Reading the interface of a CopZ minibinder

The target is the copper chaperone CopZ from Chitinophaga, possibly a single domain of it.

Target sequence: MIGIFRTNINTTQDKINVLEAISASFNVATCSIDMEDCDKVLRIVAQTQPIEETAVIKLVQHMGYQCTVLE

Starting binder sequence: MEKIEIDIEEIEEFLDEDVLEAFRAALAQGGGLSKKELRYYLRYLKRKLKNGKLSEEQKEKLKKIYNKFKKILQ

Structure prediction before any mutation:
């Protein structure tokens, strides 16, 4: 299952920081942020367990960024 | 959940490396894409058509793929 989230992450350093925090907190196969997209879309693919969408949102919001599930 | 089967061999040449890895991992786990995943990939592909450094042949190929995805969403 892929988690796809809308964010307002807007710098390369913030992208690196958020992706590191996600990798440290969740067992992900891959995660990335599409900085070229208008919604700065965060993509997360879980390794073995389903993505806990609310946990991802809380982590990103705690770092100071907007994060919602992409609709 | 509805899953849309996608032939990754058709599109992989147009995906950036991190996008391709995410796409492959998702297909391996779920066997397809949801409609909201497909909506995101349509925006991504349209951006590549406009901003990509593609040959005329590649642009025609990508345009066909984009239209295929757009029809699926309708």
């Amino acid at each position: 299952m892929i988690g796809i989230f809308r964010t307002n992450i807007n710098t390369t350093q913030d992208k690196i920081n958020v992706l590191e925090a996600i990798s440290a907190s969740f067992n992900v196969a891959t995660c990335s942020i599409d900085m070229e997209d208008c919604d700065k879309v965060l993509r997360i693919v879980a390794q073995t367990q389903p993505i806990e969408e609310t946990a991802v949102i809380k982590l990103v919001q705690h770092m100071g960024y907007q994060c919602t599930v992409l609709e | 959940m509805e899953k849309i089967e996608i032939d990754i061999e058709e599109i992989e040449e147009f995906l950036d490396e991190d996008v391709l890895e995410a796409f492959r991992a998702a297909l391996a786990q779920g066997g397809g894409l949801s409609k909201k995943e497909l909506r995101y990939y349509l925006r991504y592909l349209k951006r590549k058509l406009k901003n990509g450094k593609l040959s005329e042949e590649q642009k025609e190929k990508l345009k066909k793929i984009y239209n295929k995805f757009k029809k699926i969403l309708q």

Every structure and binding outcome here is computed, and none has been measured.

What happens with E21I/K36R? The binder's Glu21 grazes target Thr30, and its Lys36 brushes target Val69 and Leu70.

Prediction: The pair is predicted to improve binding greatly, and the variant becomes the parent, the design that new substitutions are made on and compared with. Ile21 lightly touches target Thr30 and Val45, while Arg36 forms a salt bridge with target Glu53 and lies against Val69, Leu70 and Glu71. Either substitution could be responsible.

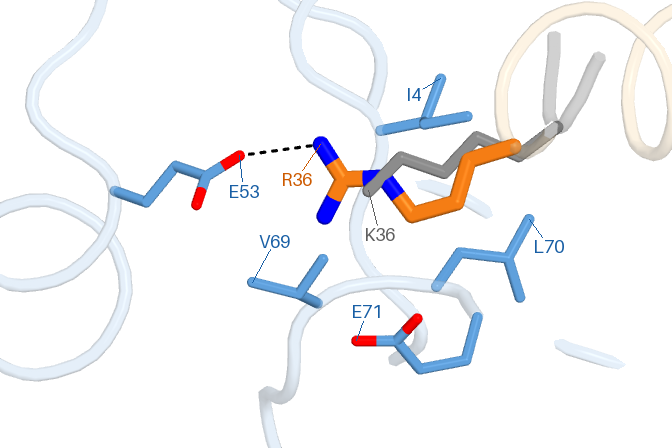
K36R is shown with the old side chain in gray, the new one in orange, and target residues including Glu53 and Glu71 in blue. Here and below, any dashes link polar atoms that lie close in one sampled model; some don't hold up in repeat predictions, and the text doesn't count them.

How does E37Q/R39N/R47S fare? Binder Glu37 rests on target Ile2 and Ile4, Arg39 skims target Glu71, and Arg47 makes salt bridges to target Asp34, Glu36 and Asp37.

Prediction: This round is predicted to be strongly deleterious, so the parent stays. The binder can no longer be placed reliably. Losing Arg47's attraction to the acidic loop is one plausible cause.

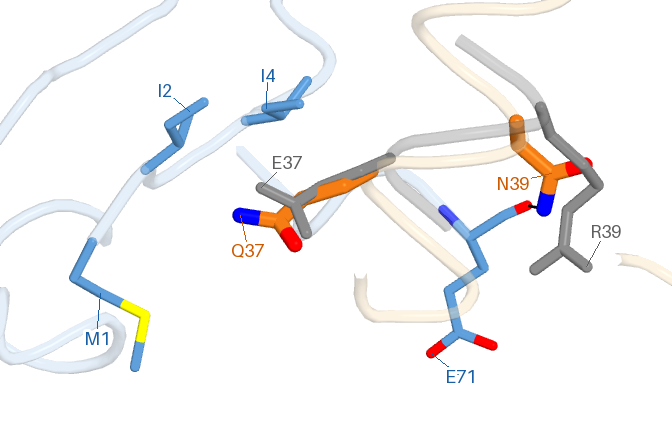
E37Q/R39N appears beside target Ile2, Ile4 and Glu71.

What about V19A, which trims a binder valine resting against target Arg43?

Prediction: The substitution is predicted to be neutral and is not kept. Ala19 hardly reaches that arginine, but binder Ala22 now meets it, perhaps compensating.

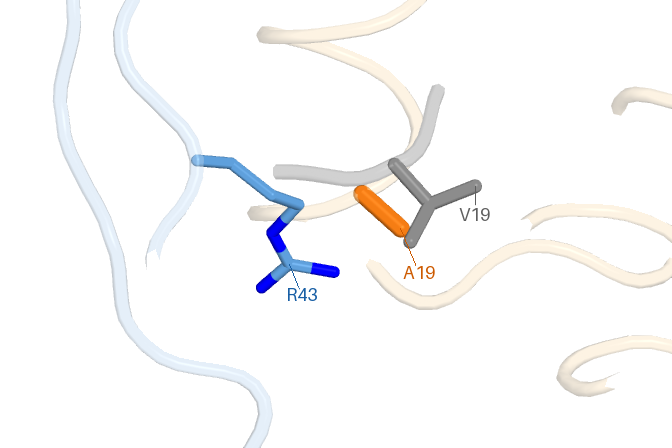
V19A is shown near target Arg43, with the old binder laid onto the new pose.

What follows from A22E/R43K? Binder Ala22 touches target Ile2, and the binder's own Arg43 pairs with target Asp37 and Asp39.

Prediction: Together they are predicted to impair binding, and the parent stands. Glu22 gains a salt bridge to target Arg43, and Lys43 keeps both aspartate partners. However, target Arg43 loses its contacts with binder Asp16 and Val19, so the new bridge may merely replace existing interactions.

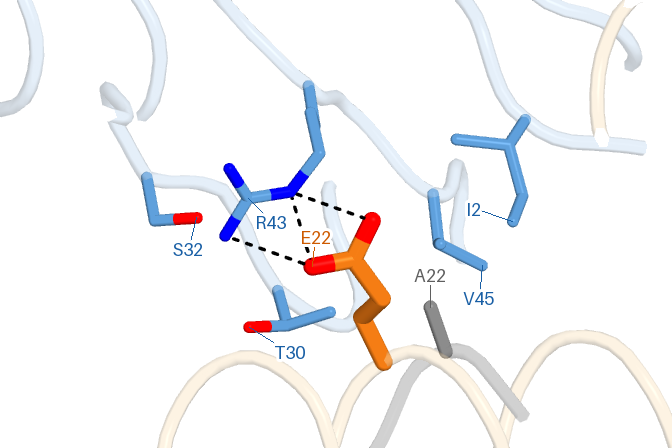
A22E is shown near target Ile2, Arg43 and Val45, with the old binder laid onto the new pose.

Where does V19A/L38I/Y41F lead? Binder Val19 leans on target Arg43, Leu38 has no lasting target contact, and Tyr41 just reaches target Ile2.

Prediction: The combination is predicted to be beneficial, and all three carry forward. Neither Ile38 nor Phe41 holds a target contact, but binder Phe23 now settles against target Ile2. Since V19A alone is predicted to be neutral, the gain probably involves position 38 or 41, perhaps through the packing of the binder's helices.

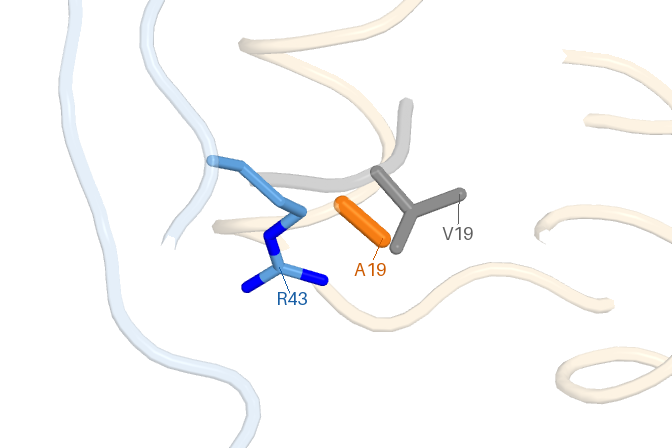
V19A appears beside target Arg43, with the old binder superposed on the new pose.

What should we expect of A26F/E37W/Y40Q? Binder Ala26 and Glu37 touch target Met1 and Ile2, with Glu37 also reaching Ile4. Binder Tyr40 lies against target Ile4, Val41 and Leu70 and hydrogen-bonds to target Asp34 and Arg43.

Prediction: The set is predicted to impair binding severely and is dropped. No dependable complex emerges. Glutamine may fail to replace the tyrosine's ring and hydroxyl, or the new aromatics may crowd the interface.

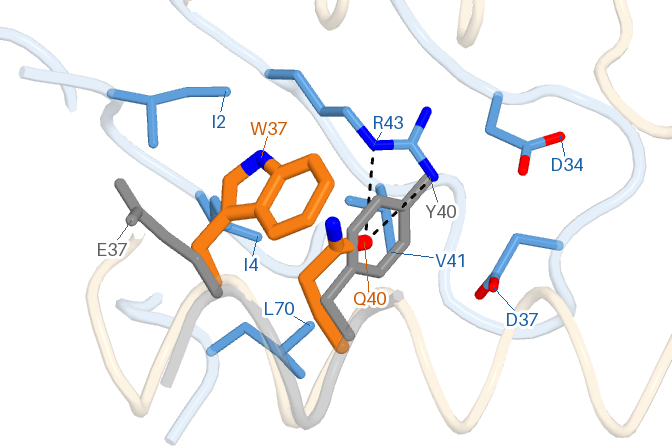
Y40Q/E37W is drawn with target Ile2, Ile4, Asp34 and Arg43.

And Y40D/R43H/R47H? Along with Tyr40 and its hydrogen bonds, this replaces binder Arg43 and Arg47, which between them pair with target Asp34, Glu36, Asp37 and Asp39.

Prediction: This too is predicted to be strongly deleterious, with no trustworthy binding arrangement, and the parent remains. Histidine is shorter than arginine and mostly uncharged, while aspartate adds negative charge, so the match to the acidic loop probably suffers.

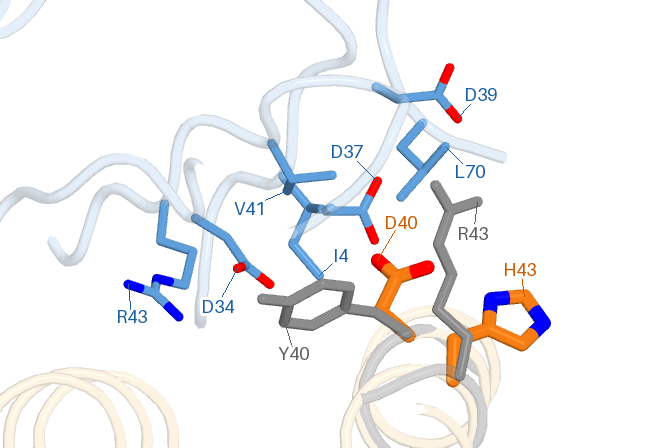
Y40D/R43H is laid onto the earlier design's pose near target Asp34, Asp37, Asp39 and Arg43.

Does K3Y matter? Lys3, in a binder loop, makes glancing contact with target Met1.

Prediction: It is predicted to be neutral and is not adopted. Tyr3 finds no regular partner on the target, suggesting a peripheral position.

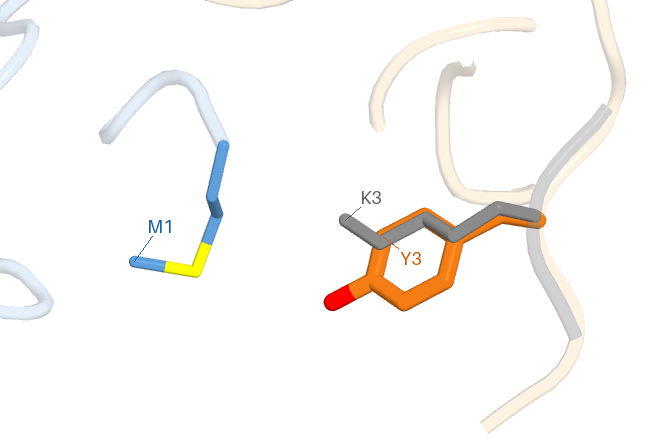
K3Y is shown with target Met1.

What does R43M/Y44F do? Binder Arg43 pairs with target Asp37 and Asp39 but also sits near the like charge of target Arg6. Binder Tyr44 brushes target Asp34 and Arg43.

Prediction: The pair is predicted to be deleterious and is discarded. Met43 touches target Leu70 in place of the salt bridges, and Phe44 keeps the light contacts. Binder Tyr40 and Arg47 also lose their bonds to target Asp34. The lost polar interactions may outweigh any relief from repulsion.

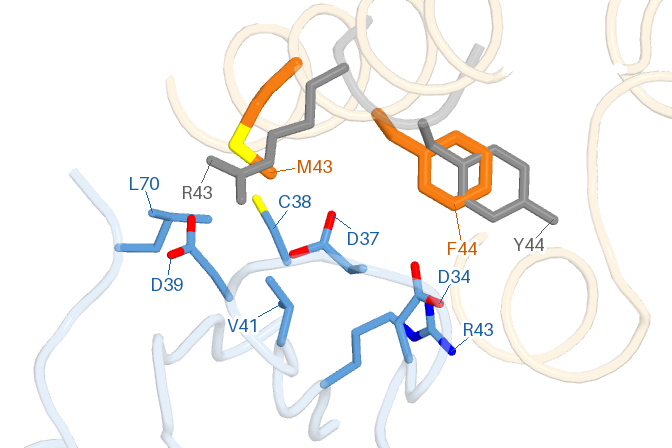
R43M/Y44F appears among target Asp34, Asp37, Asp39, Arg43 and Leu70.

How about D18S/I21S? In the binder's second helix, Asp18 rests on target Ser32 and Ile21 on target Thr30.

Prediction: Binding is predicted to stay about the same, and the parent is retained. Ser18 hydrogen-bonds to target Arg43 and Ser21 to target Thr30. This polar patch seems to accept hydrogen bonds in exchange for packing.

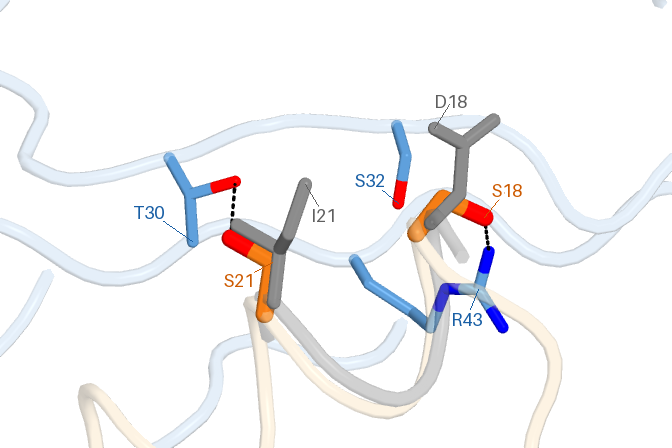
D18S/I21S is drawn with target Thr30, Ser32 and Arg43.

What comes of A19Q/F23S? Binder Ala19 only skims target Arg43, while Phe23 lies against target Ile2.

Prediction: These are predicted to impair binding greatly, and neither is kept. Gln19 hydrogen-bonds to target Arg43, but binder Tyr40 loses its own bond to that residue, and Ser23 gives up the Ile2 contact. Competition for the arginine or the loss of a large hydrophobic side chain could be to blame.

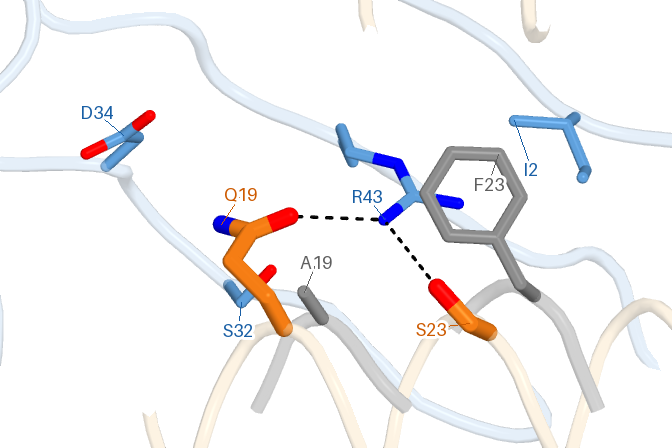
A19Q/F23S is shown beside target Ile2, Ser32, Asp34 and Arg43.

What is the effect of E37Y? Glu37, in the binder's third helix, lies against target Met1, Ile2 and Ile4 and hydrogen-bonds to the Ile2 backbone.

Prediction: The substitution is predicted to improve binding and joins the parent. Tyr37 covers target Ile2 and Ile4 without the backbone bond. An aromatic ring probably suits these hydrophobic residues better than a carboxylate, which is costly to remove from water. Tryptophan's earlier poor result may reflect its greater bulk or the substitutions made with it.

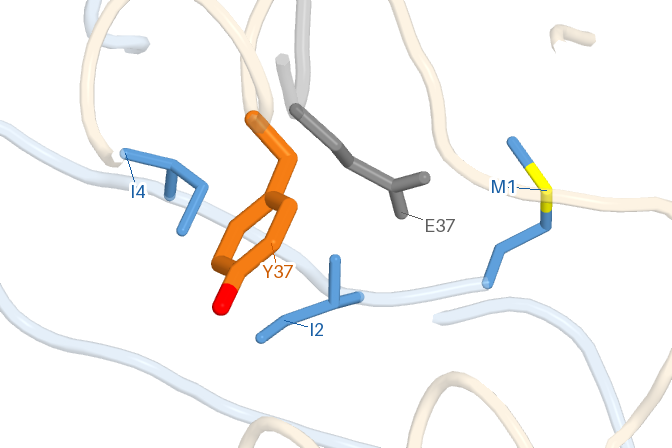
E37Y appears with target Met1, Ile2 and Ile4.

What if R36K restores the original lysine? Binder Arg36 now pairs with target Glu53 and Glu71 and touches Val69.

Prediction: The reversal is predicted to be neutral, and Arg36 stays. Lys36 keeps the bridge to target Glu71, so either positive residue seems adequate. This hints that replacing Glu21 matters in the first round, although the background has since changed.

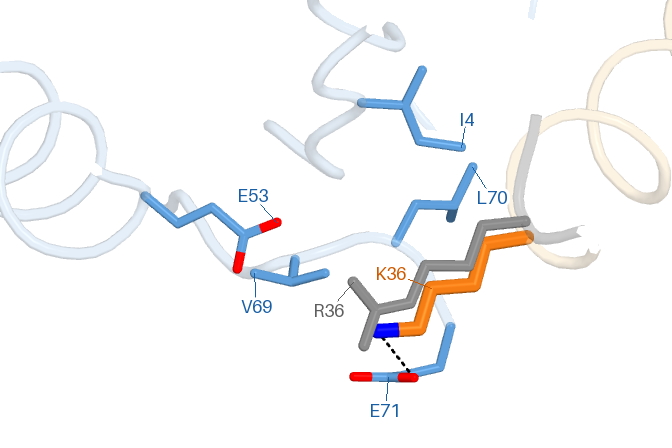
R36K is drawn near target Glu53, Val69 and Glu71.

How does the parent respond to A26R/Q29N/R43K? Binder Ala26 touches target Ile2, and Gln29 rests on target Val45 while hydrogen-bonding to the backbone of target Met1 and Ala46. Binder Arg43 pairs with target Asp37 and Asp39.

Prediction: The round is predicted to be highly deleterious and is set aside. Arg26 lies against target Met1 and Ile2, Asn29 keeps only the Ala46 bond, and Lys43 retains its bridges. A charge beside hydrophobic residues, or shorter reach at 29 or 43, may contribute.

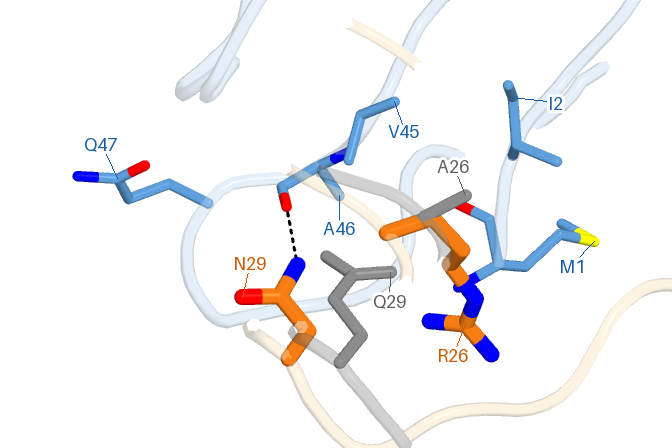
Q29N/A26R is shown with target Met1, Ile2, Val45 and Ala46.

What about L45F, at a position in the binder's third helix with no persistent target contact?

Prediction: It is predicted to impair binding sharply, so leucine stays. Phe45 makes no lasting contact either, yet binder Gln29 loses target Val45 and Ala46, and Arg36 loses its bridge to target Glu71. Direct contacts do not explain this; the larger ring may shift the binder's helices.

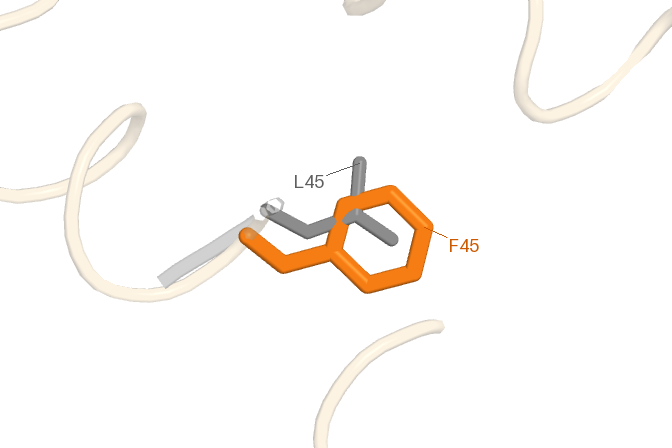
L45F is shown with no target residue close enough to draw.

What results from Y40Q/R43V/R47F? Binder Tyr40 hydrogen-bonds to target Asp34 and Arg43 and rests on Val41 and Leu70. The binder's Arg43 and Arg47 together make salt bridges to target Asp34, Glu36, Asp37 and Asp39.

Prediction: The trio is predicted to impair binding greatly and is not adopted. The binder's placement becomes too uncertain to read contacts from. Valine and phenylalanine offer the acidic loop no opposite charge, and the missing tyrosine ring may add to the loss.

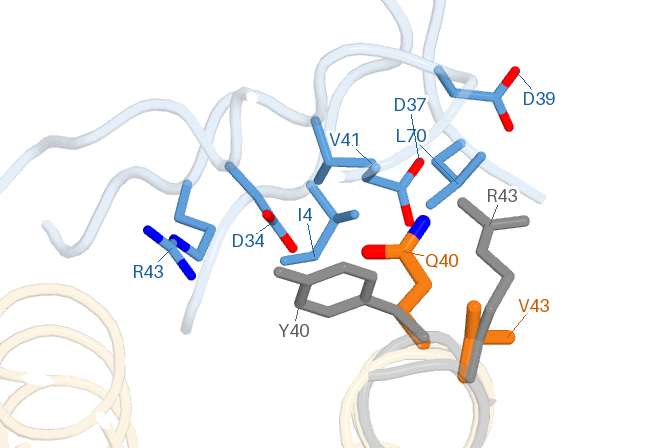
Y40Q/R43V is laid onto the earlier design's pose beside target Asp34, Asp37, Asp39 and Arg43.

Where does Q29E/Y37E take us? Binder Gln29 bonds to the backbone of target Met1 and Ala46, and Tyr37 covers target Ile2 and Ile4.

Prediction: The pair is predicted to be strongly deleterious, leaving the parent in place. Glu29 retains only the Met1 bond, plausibly because a carboxylate cannot donate a hydrogen bond as an amide can. Glu37 regains its earlier contacts but presumably forfeits the tyrosine's advantage.

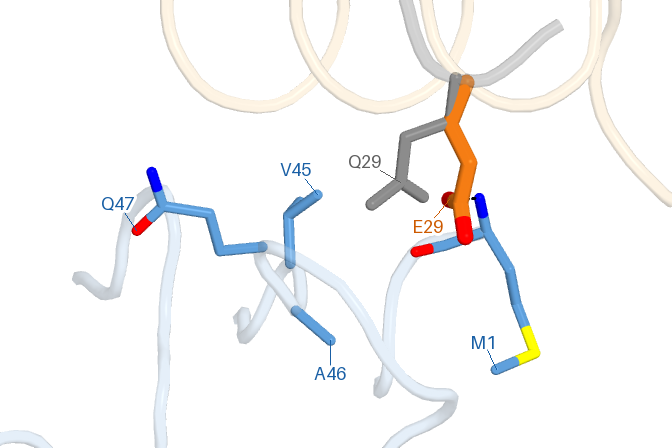
Q29E is shown with target Met1, Val45, Ala46 and Gln47.

How does A26D/R43G turn out? Binder Ala26 sits against target Ile2, and binder Arg43 pairs with target Asp37 and Asp39.

Prediction: This combination is predicted to be highly deleterious, and the parent is kept. Asp26 touches target Met1 and Ile2 and hydrogen-bonds to their backbone, while Gly43 has no regular target partner. The new bonds may not repay the lost salt bridges, and glycine could also loosen the helix.

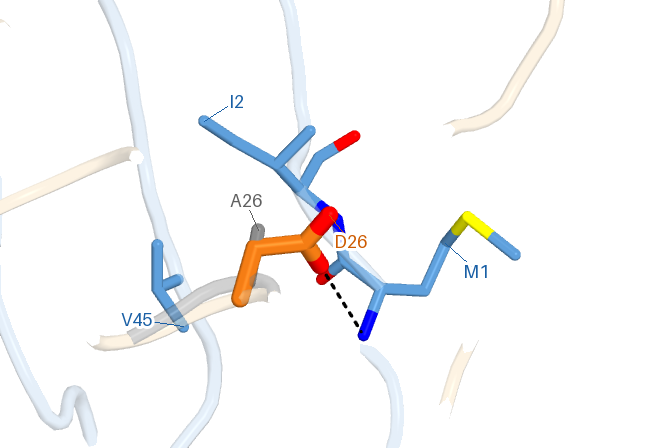
A26D appears beside target Met1, Ile2 and Val45.

The best design overall carries V19A/E21I/K36R/E37Y/L38I/Y41F. Together these substitutions are predicted to improve binding greatly over the start, and the interface is modelled with confidence.

Final binder sequence: MEKIEIDIEEIEEFLDEDALIAFRAALAQGGGLSKRYIRYFLRYLKRKLKNGKLSEEQKEKLKKIYNKFKKILQ

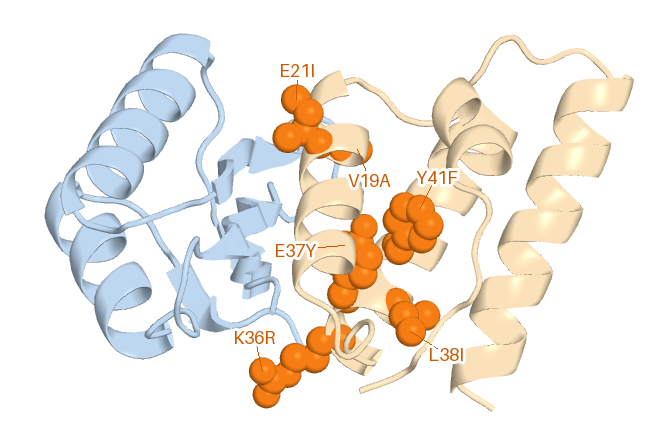
The whole final complex is shown with the target in pale blue, the binder in pale orange, and the side chains that differ from the start as orange spheres.

What, then, does this target want from a binder? The predictions favor positive charge along the binder's third helix: Arg43 and Arg47 facing target Asp34, Glu36, Asp37 and Asp39, and arginine or lysine at 36 near target Glu71. They also favor tyrosine at 37, over target Ile2 and Ile4, and at 40, where it combines packing with hydrogen bonds to target Asp34 and Arg43. Only Tyr37's benefit is isolated by a single substitution; the case for positions 40, 43 and 47 rests on grouped changes.

In the binder's second helix, the favored designs keep small residues at 22 and 26, phenylalanine at 23, and Gln29 bonded to the backbone of target Met1 and Ala46, while positions 18 and 21 together tolerate serine. Binder Ile38 and Phe41 appear helpful as a set despite lacking direct contact. The predictions argue against stripping positive charge from opposite the acidic loop, replacing Tyr40, putting charge or bulk at 26, or enlarging Leu45 to phenylalanine.